Client: My target is a bacterial alcohol dehydrogenase: MQQFNFPTLVYFGEDALVELATTIKAKGYQKALLVSDKTLSALGVVASVKSIITQQGIEVIVFDHVHANPIEADVENGAAVFNDQDCDCILALGGGSAMDVAKVIKVAATHPGPLSQYDDAIGGDKRIINAMPPLYAIPTTAGTGSEVGRSGVIILGKSKLKTIIFSPKLMPDIAVLAPQLTTGLPPHITAATGIDAFTHSLEAFLAPGFHPMADGIALQGMRLCIENLDTCVNQGSQIKARGNMQVAAMMGATAFQKGLGMIHSLAHPLSAQHNMHHGLANALLLPESIKYIEQSPLNSEQKQRIESVRQLFTASNLAKNTLSQTCHQWFHSLGITFGLRNYHIDEQHLAALADDAFADPCHQSNIITVSKADLLTVYRRAL

My starting design is a 64-residue minibinder: MFEEYAEGFLRLVRNDGDLAEAAEELVERLRAAYRAATTPEAKQDVTRRLLRYYFANQGISNYP

Modelled complex:
């Protein structure tokens, strides 16, 4: 049996927050808890969103005490405010931390403690049985995908081990993609996060198996990246291009339910061992990974999938003779400086990186089977 | 696949003693559930729980 999962209802556009406020009013909700952080409060983003919602006669109670690595107290304090103020719906405004806290507030406000009984490791989803308020997710970043996720990630215990609260009921009821909230990212971060979104769709499309819905979503997600990322990097205030990249990032986050691949397995240890930005790590490893795949024995279906991706670049006049060359030139034009040595990674680091890359689960769904030695070879070529 | 993913998770956290101990306890609990599962679907469910933990502690919170 195959499962094909779609994201929740999405409102997209500069007017998406006004449409959300109209929907909340029409559904009869009267008082929202707005879950966010101090940074977005200080930037006036919280006040701007609150103003839009209150104009429809909906009260908004701000809870902006979310930590960057959320803890149980963040959830318990938010749930206490929700209940004490008689809130009836939740807005999550920000990145993954605000989204995760908001999801678990739904549980904490409507179910008895302790939160540890809802841990995914013990099948805690079976205990999440009471009706819960709706959650409306308003991401301010273009990369996490938590707005279409079913998990809330918090630290419950004494260790820093992140605990998973998982339920299909934690999917946000509406994801609100308001492009004007993403224009503040600088060019180098915009390039890194955009390449990350492209890499999600690329690896999902290349992954083996029958998943035509993910394949279609991945192809269009890649096309939106190819058509819009240069504009976002060079003209970062251009709302239309920013919005198209938000949609592309959400499409990639949806498509990778099919699987990821060796590029993410190679990128994860660079982030973990060397503190590299995840999108930059993908950018540095993608062209050599694709080259390695292209030079391997491939069947006709594998060749056709690689060619389908290369063909997406022809309409933008970016296609080169191979997909690896195409991506290398494109990332260079986006401002990527290749060569792991430029990031203080050299031959002595590669064995530990390859060990962790092989232990990473992503390569298990790669288009071709790769060994630890194969992964080491790609790292060496990327120096 | 469960044992390969379990090894990967323990490697992820190996350099922090308290985190490594918590992860070992988690993996033992999940391993017991995996062994107790009587159908391929139930074994796959336990494996997905392990992967959600792995990806979350790698910084990816939206793994299905």
């Amino acid at each position: 049996m195959q499962q094909f999962n779609f994201p929740t209802l999405v409102y997209f556009g500069e007017d998406a927050l006004v449409e959300l406020a109209t929907t909340i009013k029409a559904k009869g909700y009267q008082k929202a808890l707005l879950v966010s952080d101090k940074t977005l409060s200080a930037l006036g983003v919280v006040a701007s969103v609150k103003s839009i919602i209150t104009q429809q006669g909906i009260e908004v109670i701000v809870f902006d005490h979310v930590h960057a690595n959320p803890i149980e107290a963040d959830v318990e304090n938010g749930a206490a405010v929700f209940n004490d103020q008689d809130c009836d719906c939740i807005l999550a405004l920000g990145g993954g931390s605000a989204m995760d806290v908001a999801k678990v507030i739904k549980v904490a406000a409507t179910h008895p403690g302790p939160l540890s009984q809802y841990d995914d490791a013990i099948g805690g989803d079976k205990r999440i049985i009471n009706a819960m308020p709706p959650l409306y997710a308003i991401p301010t970043t273009a990369g996490t995908g938590s707005e279409v996720g079913r998990s809330g990630v918090i630290i419950l215990g004494k260790s820093k081990l992140k605990t998973i609260i998982f339920s299909p009921k934690l999917m946000p009821d509406i994801a609100v993609l308001a492009p004007q909230l993403t224009t503040g990212l600088p060019p180098h971060i915009t390039a890194a996060t955009g390449i990350d979104a492209f890499t999600h769709s690329l690896e999902a499309f290349l992954a083996p198996g029958f998943h035509p819905m993910a394949d279609g979503i991945a192809l269009q997600g890649m096309r939106l990246c190819i058509e819009n990322l240069d504009t976002c990097v060079n003209q970062g205030s251009q709302i239309k291009a920013r919005g198209n990249m938000q949609v592309a990032a959400m499409m990639g986050a949806t498509a990778f339910q099919k699987g990821l691949g060796m590029i993410h397995s190679l990128a994860h240890p660079l982030s973990a061992q060397h503190n590299m930005h995840h999108g930059l790590a993908n950018a540095l490893l993608l062209p050599e990974s694709i080259k390695y795949i292209e030079q391997s024995p491939l069947n006709s279906e594998q060749k056709q999938r690689i060619e389908s991706v290369r063909q997406l670049f022809t309409a933008s006049n970016l296609a080169k003779n191979t997909l690896s060359q195409t991506c290398h030139q494109w990332f260079h034009s986006l401002g990527i400086t290749f060569g792991l040595r430029n990031y203080h990674i050299d031959e002595q680091h590669l064995a530990a990186l390859a060990d962790d890359a092989f232990a990473d689960p992503c390569h298990q769904s790669n288009i071709i089977t790769v060994s630890k030695a194969d992964l080491l070879t790609v790292y060496r070529r990327a120096l | 696949m469960f044992e390969e993913y379990a090894e990967g998770f323990l490697r992820l956290v190996r350099n922090d003693g308290d985190l490594a101990e918590a992860a070992e306890e988690l993996v033992e609990r999940l391993r017991a559930a995996y062994r107790a599962a009587t159908t391929p679907e139930a074994k796959q469910d336990v494996t997905r729980r392990l992967l959600r933990y792995y990806f979350a502690n790698q910084g990816i919170s939206n793994y299905p």

Where does it sit?

Consultant: Binder helix 3 lies across the target's Asp119–Ile122 loop, a strand surface including Ile164 and Phe166, and a patch around Pro361. Helix 1 reaches target Asp356, and helix 2 meets target Leu161. All structures and binding changes here are computed predictions, not measurements.

Client: In the first round, do R11Y, R14H, Y53N and P64L make the association less stable?

Consultant: Yes, it is predicted to be far less stable. Binder Arg11 and Arg14 lose their salt bridges to target Asp356. On helix 3, Tyr53 hydrogen-bonds to target Asp119 and covers target Ala121, Thr163 and Ile164, whereas the smaller Asn53 keeps only Ile164. These losses probably outweigh the contacts gained, though no single mutation can be blamed.

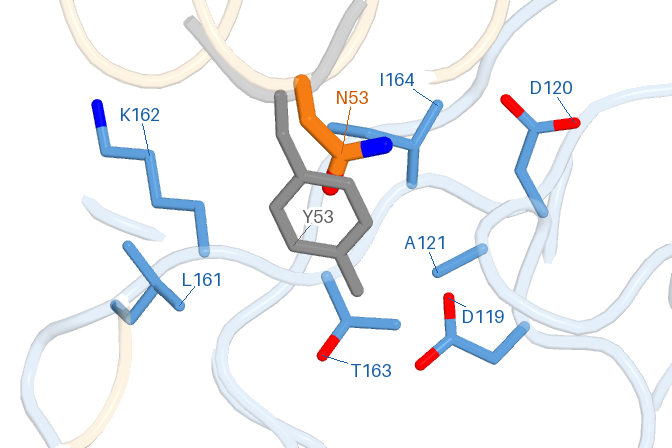
Y53N near target Asp119 and Ile164, with the old side chain gray, the new one orange and target residues blue. Dashes in these pictures mark polar contacts in a single prediction; the description keeps to bonds found in a majority of the models.

Client: Does the R52M variant lose affinity?

Consultant: Yes, predicted affinity falls sharply. Binder Arg52, on helix 3, pairs with target Asp120 and rests against target Phe166. Methionine touches target Ile164 instead and has no charge, suggesting that hydrophobic contact cannot replace the salt bridge.

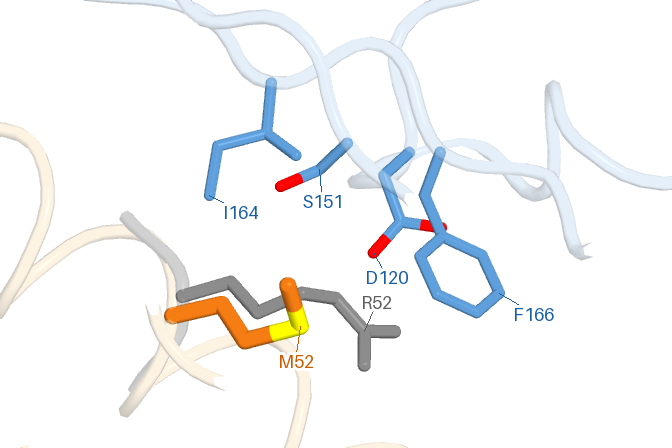
R52M beside target Asp120, Ile164 and Phe166.

Client: If the best design so far acquires M1Y, G8F, L30V and R49N, which way would binding move?

Consultant: Far downward, by prediction. Originally, binder Met1 touches target Gln364, while binder Leu30 and Arg49 meet target Ala121. The variant cannot be placed reliably on the target, so contacts cannot identify the cause.

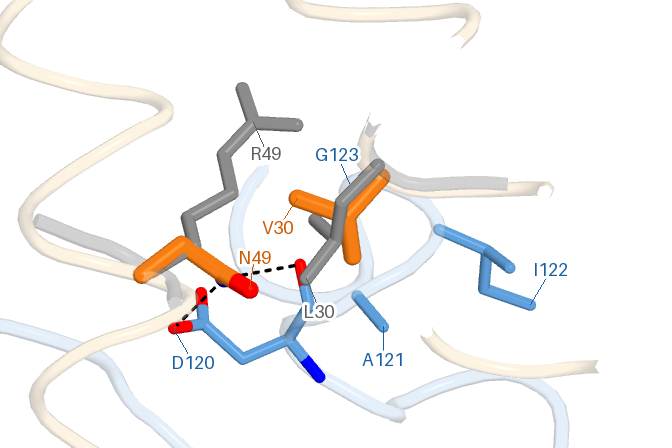
R49N and L30V by target Asp120, Ala121 and Ile122.

Client: Should I prioritize L30F, Q58L and I60L when choosing binders to make?

Consultant: There is no particular reason to, as expected binding is about the same. Binder Phe30 still meets target Ala121, and binder Leu58 still meets target His268. In the binder's tail, Leu60 only grazes target Phe256, where Ile60 sits firmly, so that contact may be dispensable.

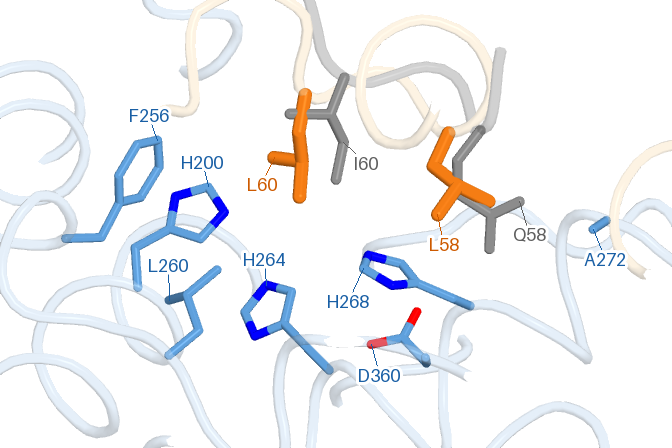
Q58L and I60L near target Phe256 and His268.

Client: Does R52P destabilize the association?

Consultant: Yes, the modelled association is much weaker, with no dependable placement. Proline cannot form the salt bridge to target Asp120 and, lacking a backbone amide hydrogen, probably also disrupts binder helix 3.

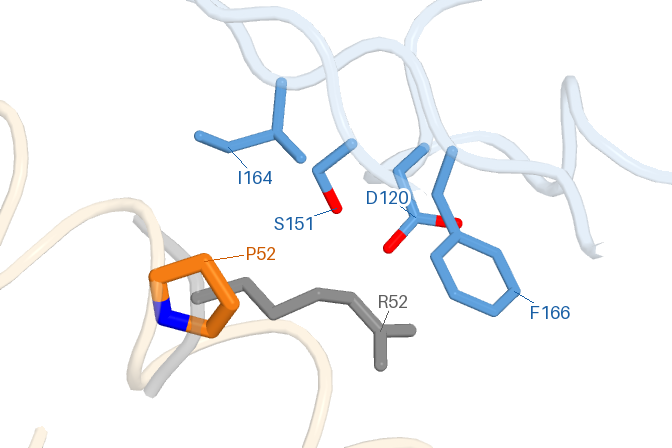
R52P facing target Asp120 and Phe166.

Client: Is affinity lost with R29E, Y53T and F55V?

Consultant: Yes, a large loss is predicted. Beforehand, binder Arg29 leans on target Ile122, and binder Phe55 on target Pro361 and Cys362. The variant's position is uncertain, but replacing the helix 3 rings Tyr53 and Phe55 with short, branched side chains plausibly costs both packing and helix stability.

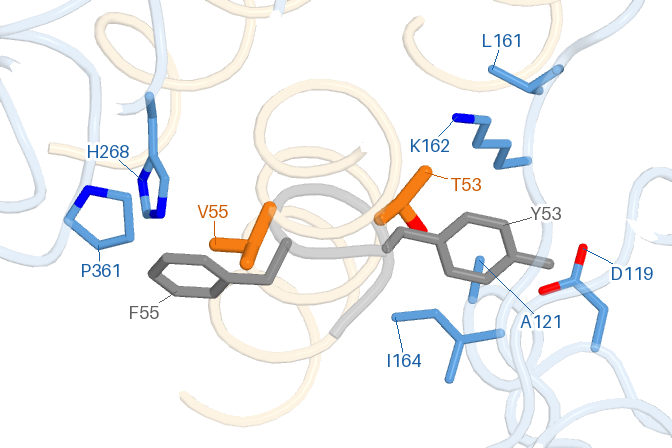
Y53T and F55V with target Asp119, Ile164 and Pro361.

Client: Suppose the best design so far takes E4A, A23V, A56D and Q58T. Where would binding go?

Consultant: Probably nowhere; the prediction stays flat. Binder Asp56 touches target Val153 and Ile164 as alanine does, despite bringing charge to a nonpolar patch. Binder Thr58 lets go of target His268, and binder positions 4 and 23 remain marginal.

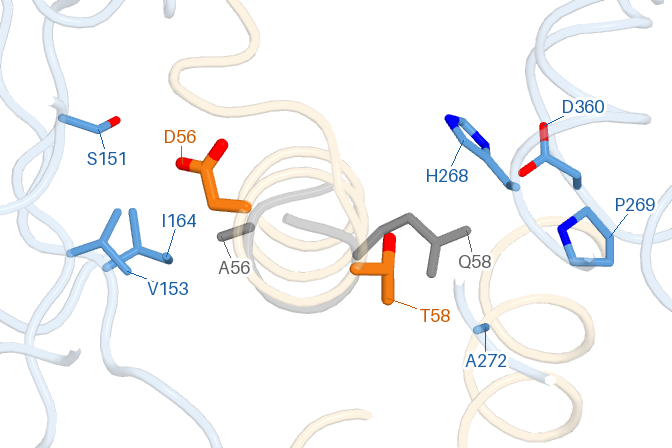
A56D and Q58T near target Val153, Ile164 and His268.

Client: Do F9V, Q58R and I60V deserve priority?

Consultant: No, predicted binding falls. On helix 1, Val9 loses the contact Phe9 makes with target Leu161. Binder Arg58 and Val60 retain target His268 and Phe256, respectively. The lost ring or the added charge could be responsible, but this round cannot separate the mutations.

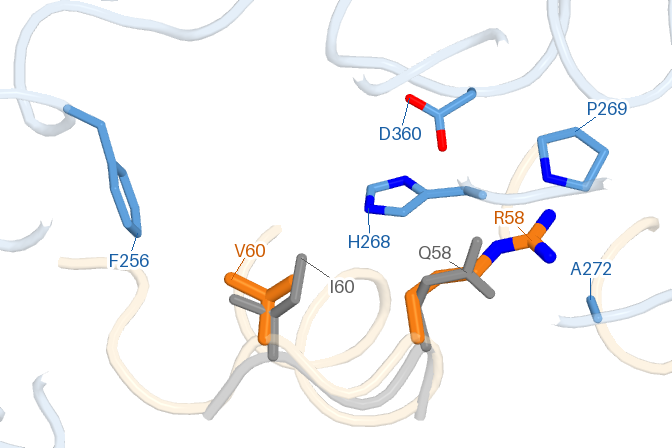
Q58R and I60V beside target His268 and Phe256.

Client: Is the complex less stable with G8W, A22N, A56L and P64E?

Consultant: Yes, computed stability drops greatly. Yet binder Trp8 reaches target Pro361, binder Asn22 hydrogen-bonds to target Ser159, and binder Glu64 forms a salt bridge with target Arg150. Meanwhile, binder Leu51 and Tyr54 lose packing against target Pro361 and Asp360. The bulk of Trp8, or of Leu56 against target Val153 and Ile164, may unseat helix 3.

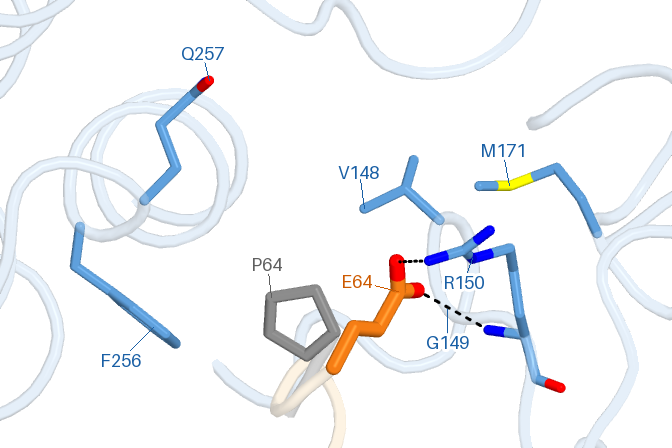
P64E near target Arg150 and Gln257.

Client: Does a variant with L30V, N57Q and P64A lose affinity?

Consultant: No, predicted affinity is preserved. Binder Val30 still touches target Ala121, and binder Gln57, an amide like asparagine, keeps the hydrogen bond to the backbone of target Lys162. The terminal Ala64 gives up target Gln257 at no evident net cost.

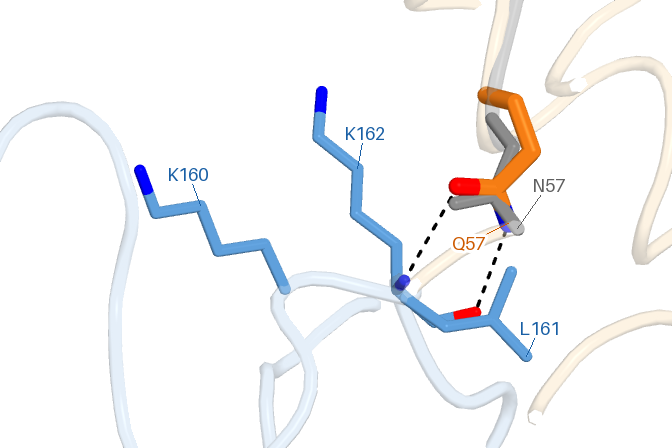
N57Q alongside target Leu161 and Lys162.

Client: Which direction would binding take with R11M, R14K, R52L and A56Q?

Consultant: Steeply downward, the prediction says, and no trustworthy bound arrangement emerges. The mutations remove the binder arginines paired with target Asp356 and Asp120, and enlarge binder position 56. Given R52M, losing Arg52 could be enough.

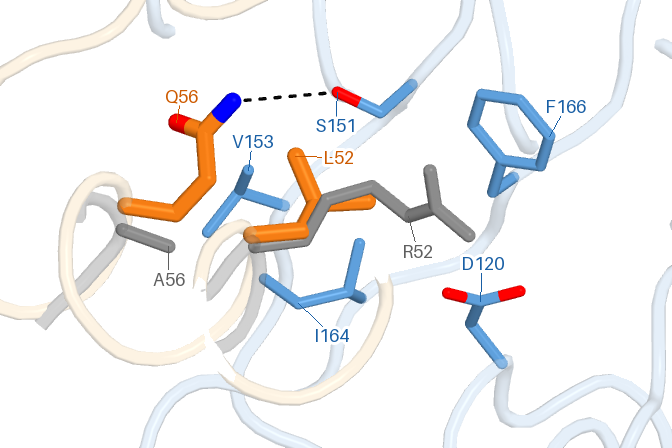
R52L and A56Q with target Asp120, Val153 and Ile164.

Client: Should Q58Y move up my list?

Consultant: Not especially; modelled binding is essentially unchanged. Binder Tyr58 lies against target His268 as glutamine does, and the ring brings no apparent advantage.

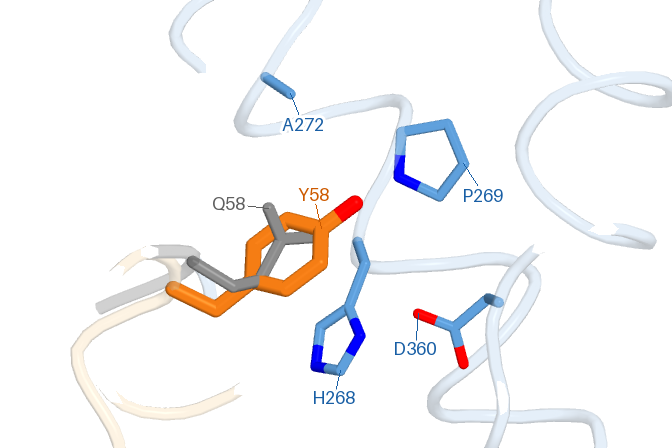
Q58Y next to target His268.

Client: Do D18E, T47I and Y54H make the association less stable?

Consultant: No, it is predicted to become more stable. On helix 3, His54 keeps target Pro361 but loses the tyrosine's hydrogen bond to target Asp360, while binder Gln58 gains one to target His268. Binder Glu18 only brushes the target, and Ile47 makes no lasting contact, so the gain is not clearly explained. All three mutations carry forward into the best design so far.

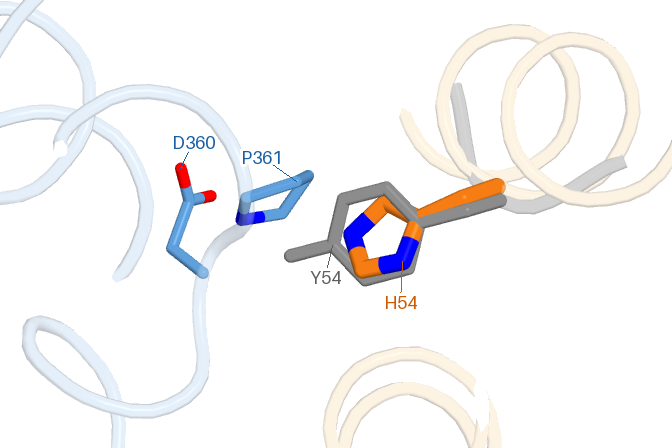
Y54H beside target Asp360 and Pro361.

Client: Does adding A56G to that design cost affinity?

Consultant: No, it gains predicted affinity and is kept. Removing the methyl group on helix 3 loosens contact with target Val153 and Ile164, but binder Ser61 gains hydrogen bonds to target Asp100 and Ser146. Glycine may let the helix end and tail settle differently. Size alone seems an incomplete explanation, since aspartate is tolerated here alongside other mutations.

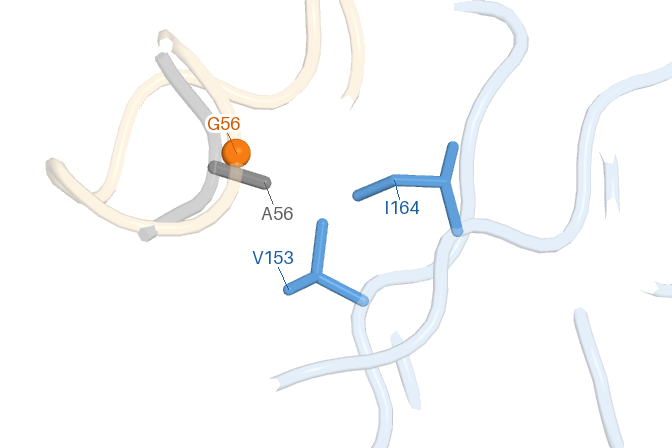
A56G facing target Val153 and Ile164.

Client: If the best design so far acquires R49K, how would binding move?

Consultant: It is expected to stay level, so Arg49 remains. On helix 3, arginine hydrogen-bonds to the backbone of target Ala121, and lysine to that of target Asp120. Either long, positive side chain seems to suit this acidic loop.

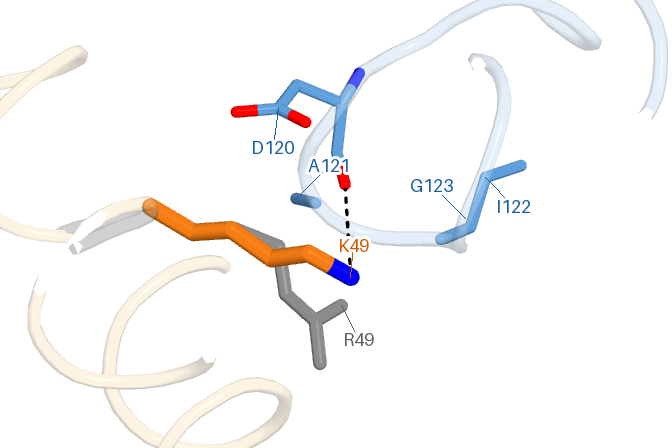
R49K by target Asp120 and Ala121.

Client: Should I prioritize E4Q, V13F, A23G and Q58L?

Consultant: Yes, predicted binding rises, and all four are kept. On helix 1, Phe13 rests on target Leu161, which valine scarcely reaches, while binder Phe9 loses that contact. Binder Leu58 gives up hydrogen bonds to target His268 and Asp360 but stays against His268. The backbones of binder Arg11 and Leu12 gain hydrogen bonds to target Gln273, and binder Gln4 and Gly23 remain peripheral. Phe13 is a plausible contributor, though nothing isolates it.

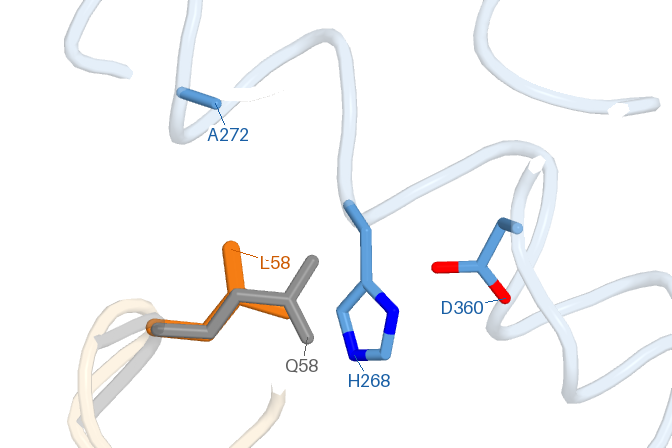
Q58L near target His268, Ala272 and Asp360.

Client: Which design is best overall?

Consultant: That one, predicted to bind far better than the start, with a confidently modelled interface. It carries E4Q, V13F, D18E, A23G, T47I, Y54H, A56G and Q58L: MFEQYAEGFLRLFRNDGELAEAGEELVERLRAAYRAATTPEAKQDVIRRLLRYHFGNLGISNYP

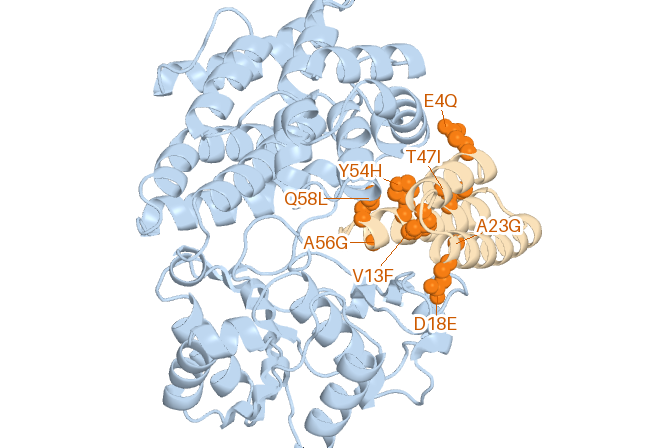
The whole final complex, with the target pale blue, the binder pale orange and side chains that differ from the start as orange spheres.

Client: What does this target want from a binder?

Consultant: The predictions favor positive side chains facing its aspartates. The clearest case is binder Arg52 against target Asp120. Binder Arg11 and Arg14 against target Asp356 also look valuable, as do the binder rings Tyr53, by target Asp119 and Ile164, and Phe55, on target Pro361, though that evidence comes from grouped mutations.

They also favor glycine at binder position 56, an amide at 57 for the backbone of target Lys162, and hydrophobic cover for target Leu161, supplied here by binder Phe13, Leu19 and Ala22. Binder position 49 accepts arginine or lysine, 30 accepts several hydrophobic residues, and 58 several uncharged ones.

They disfavor replacing Arg52, putting proline there in helix 3, and combinations that shrink the binder's Tyr53 or Phe55 or put a large ring at its position 8. Extra contacts alone do not ensure better predicted binding.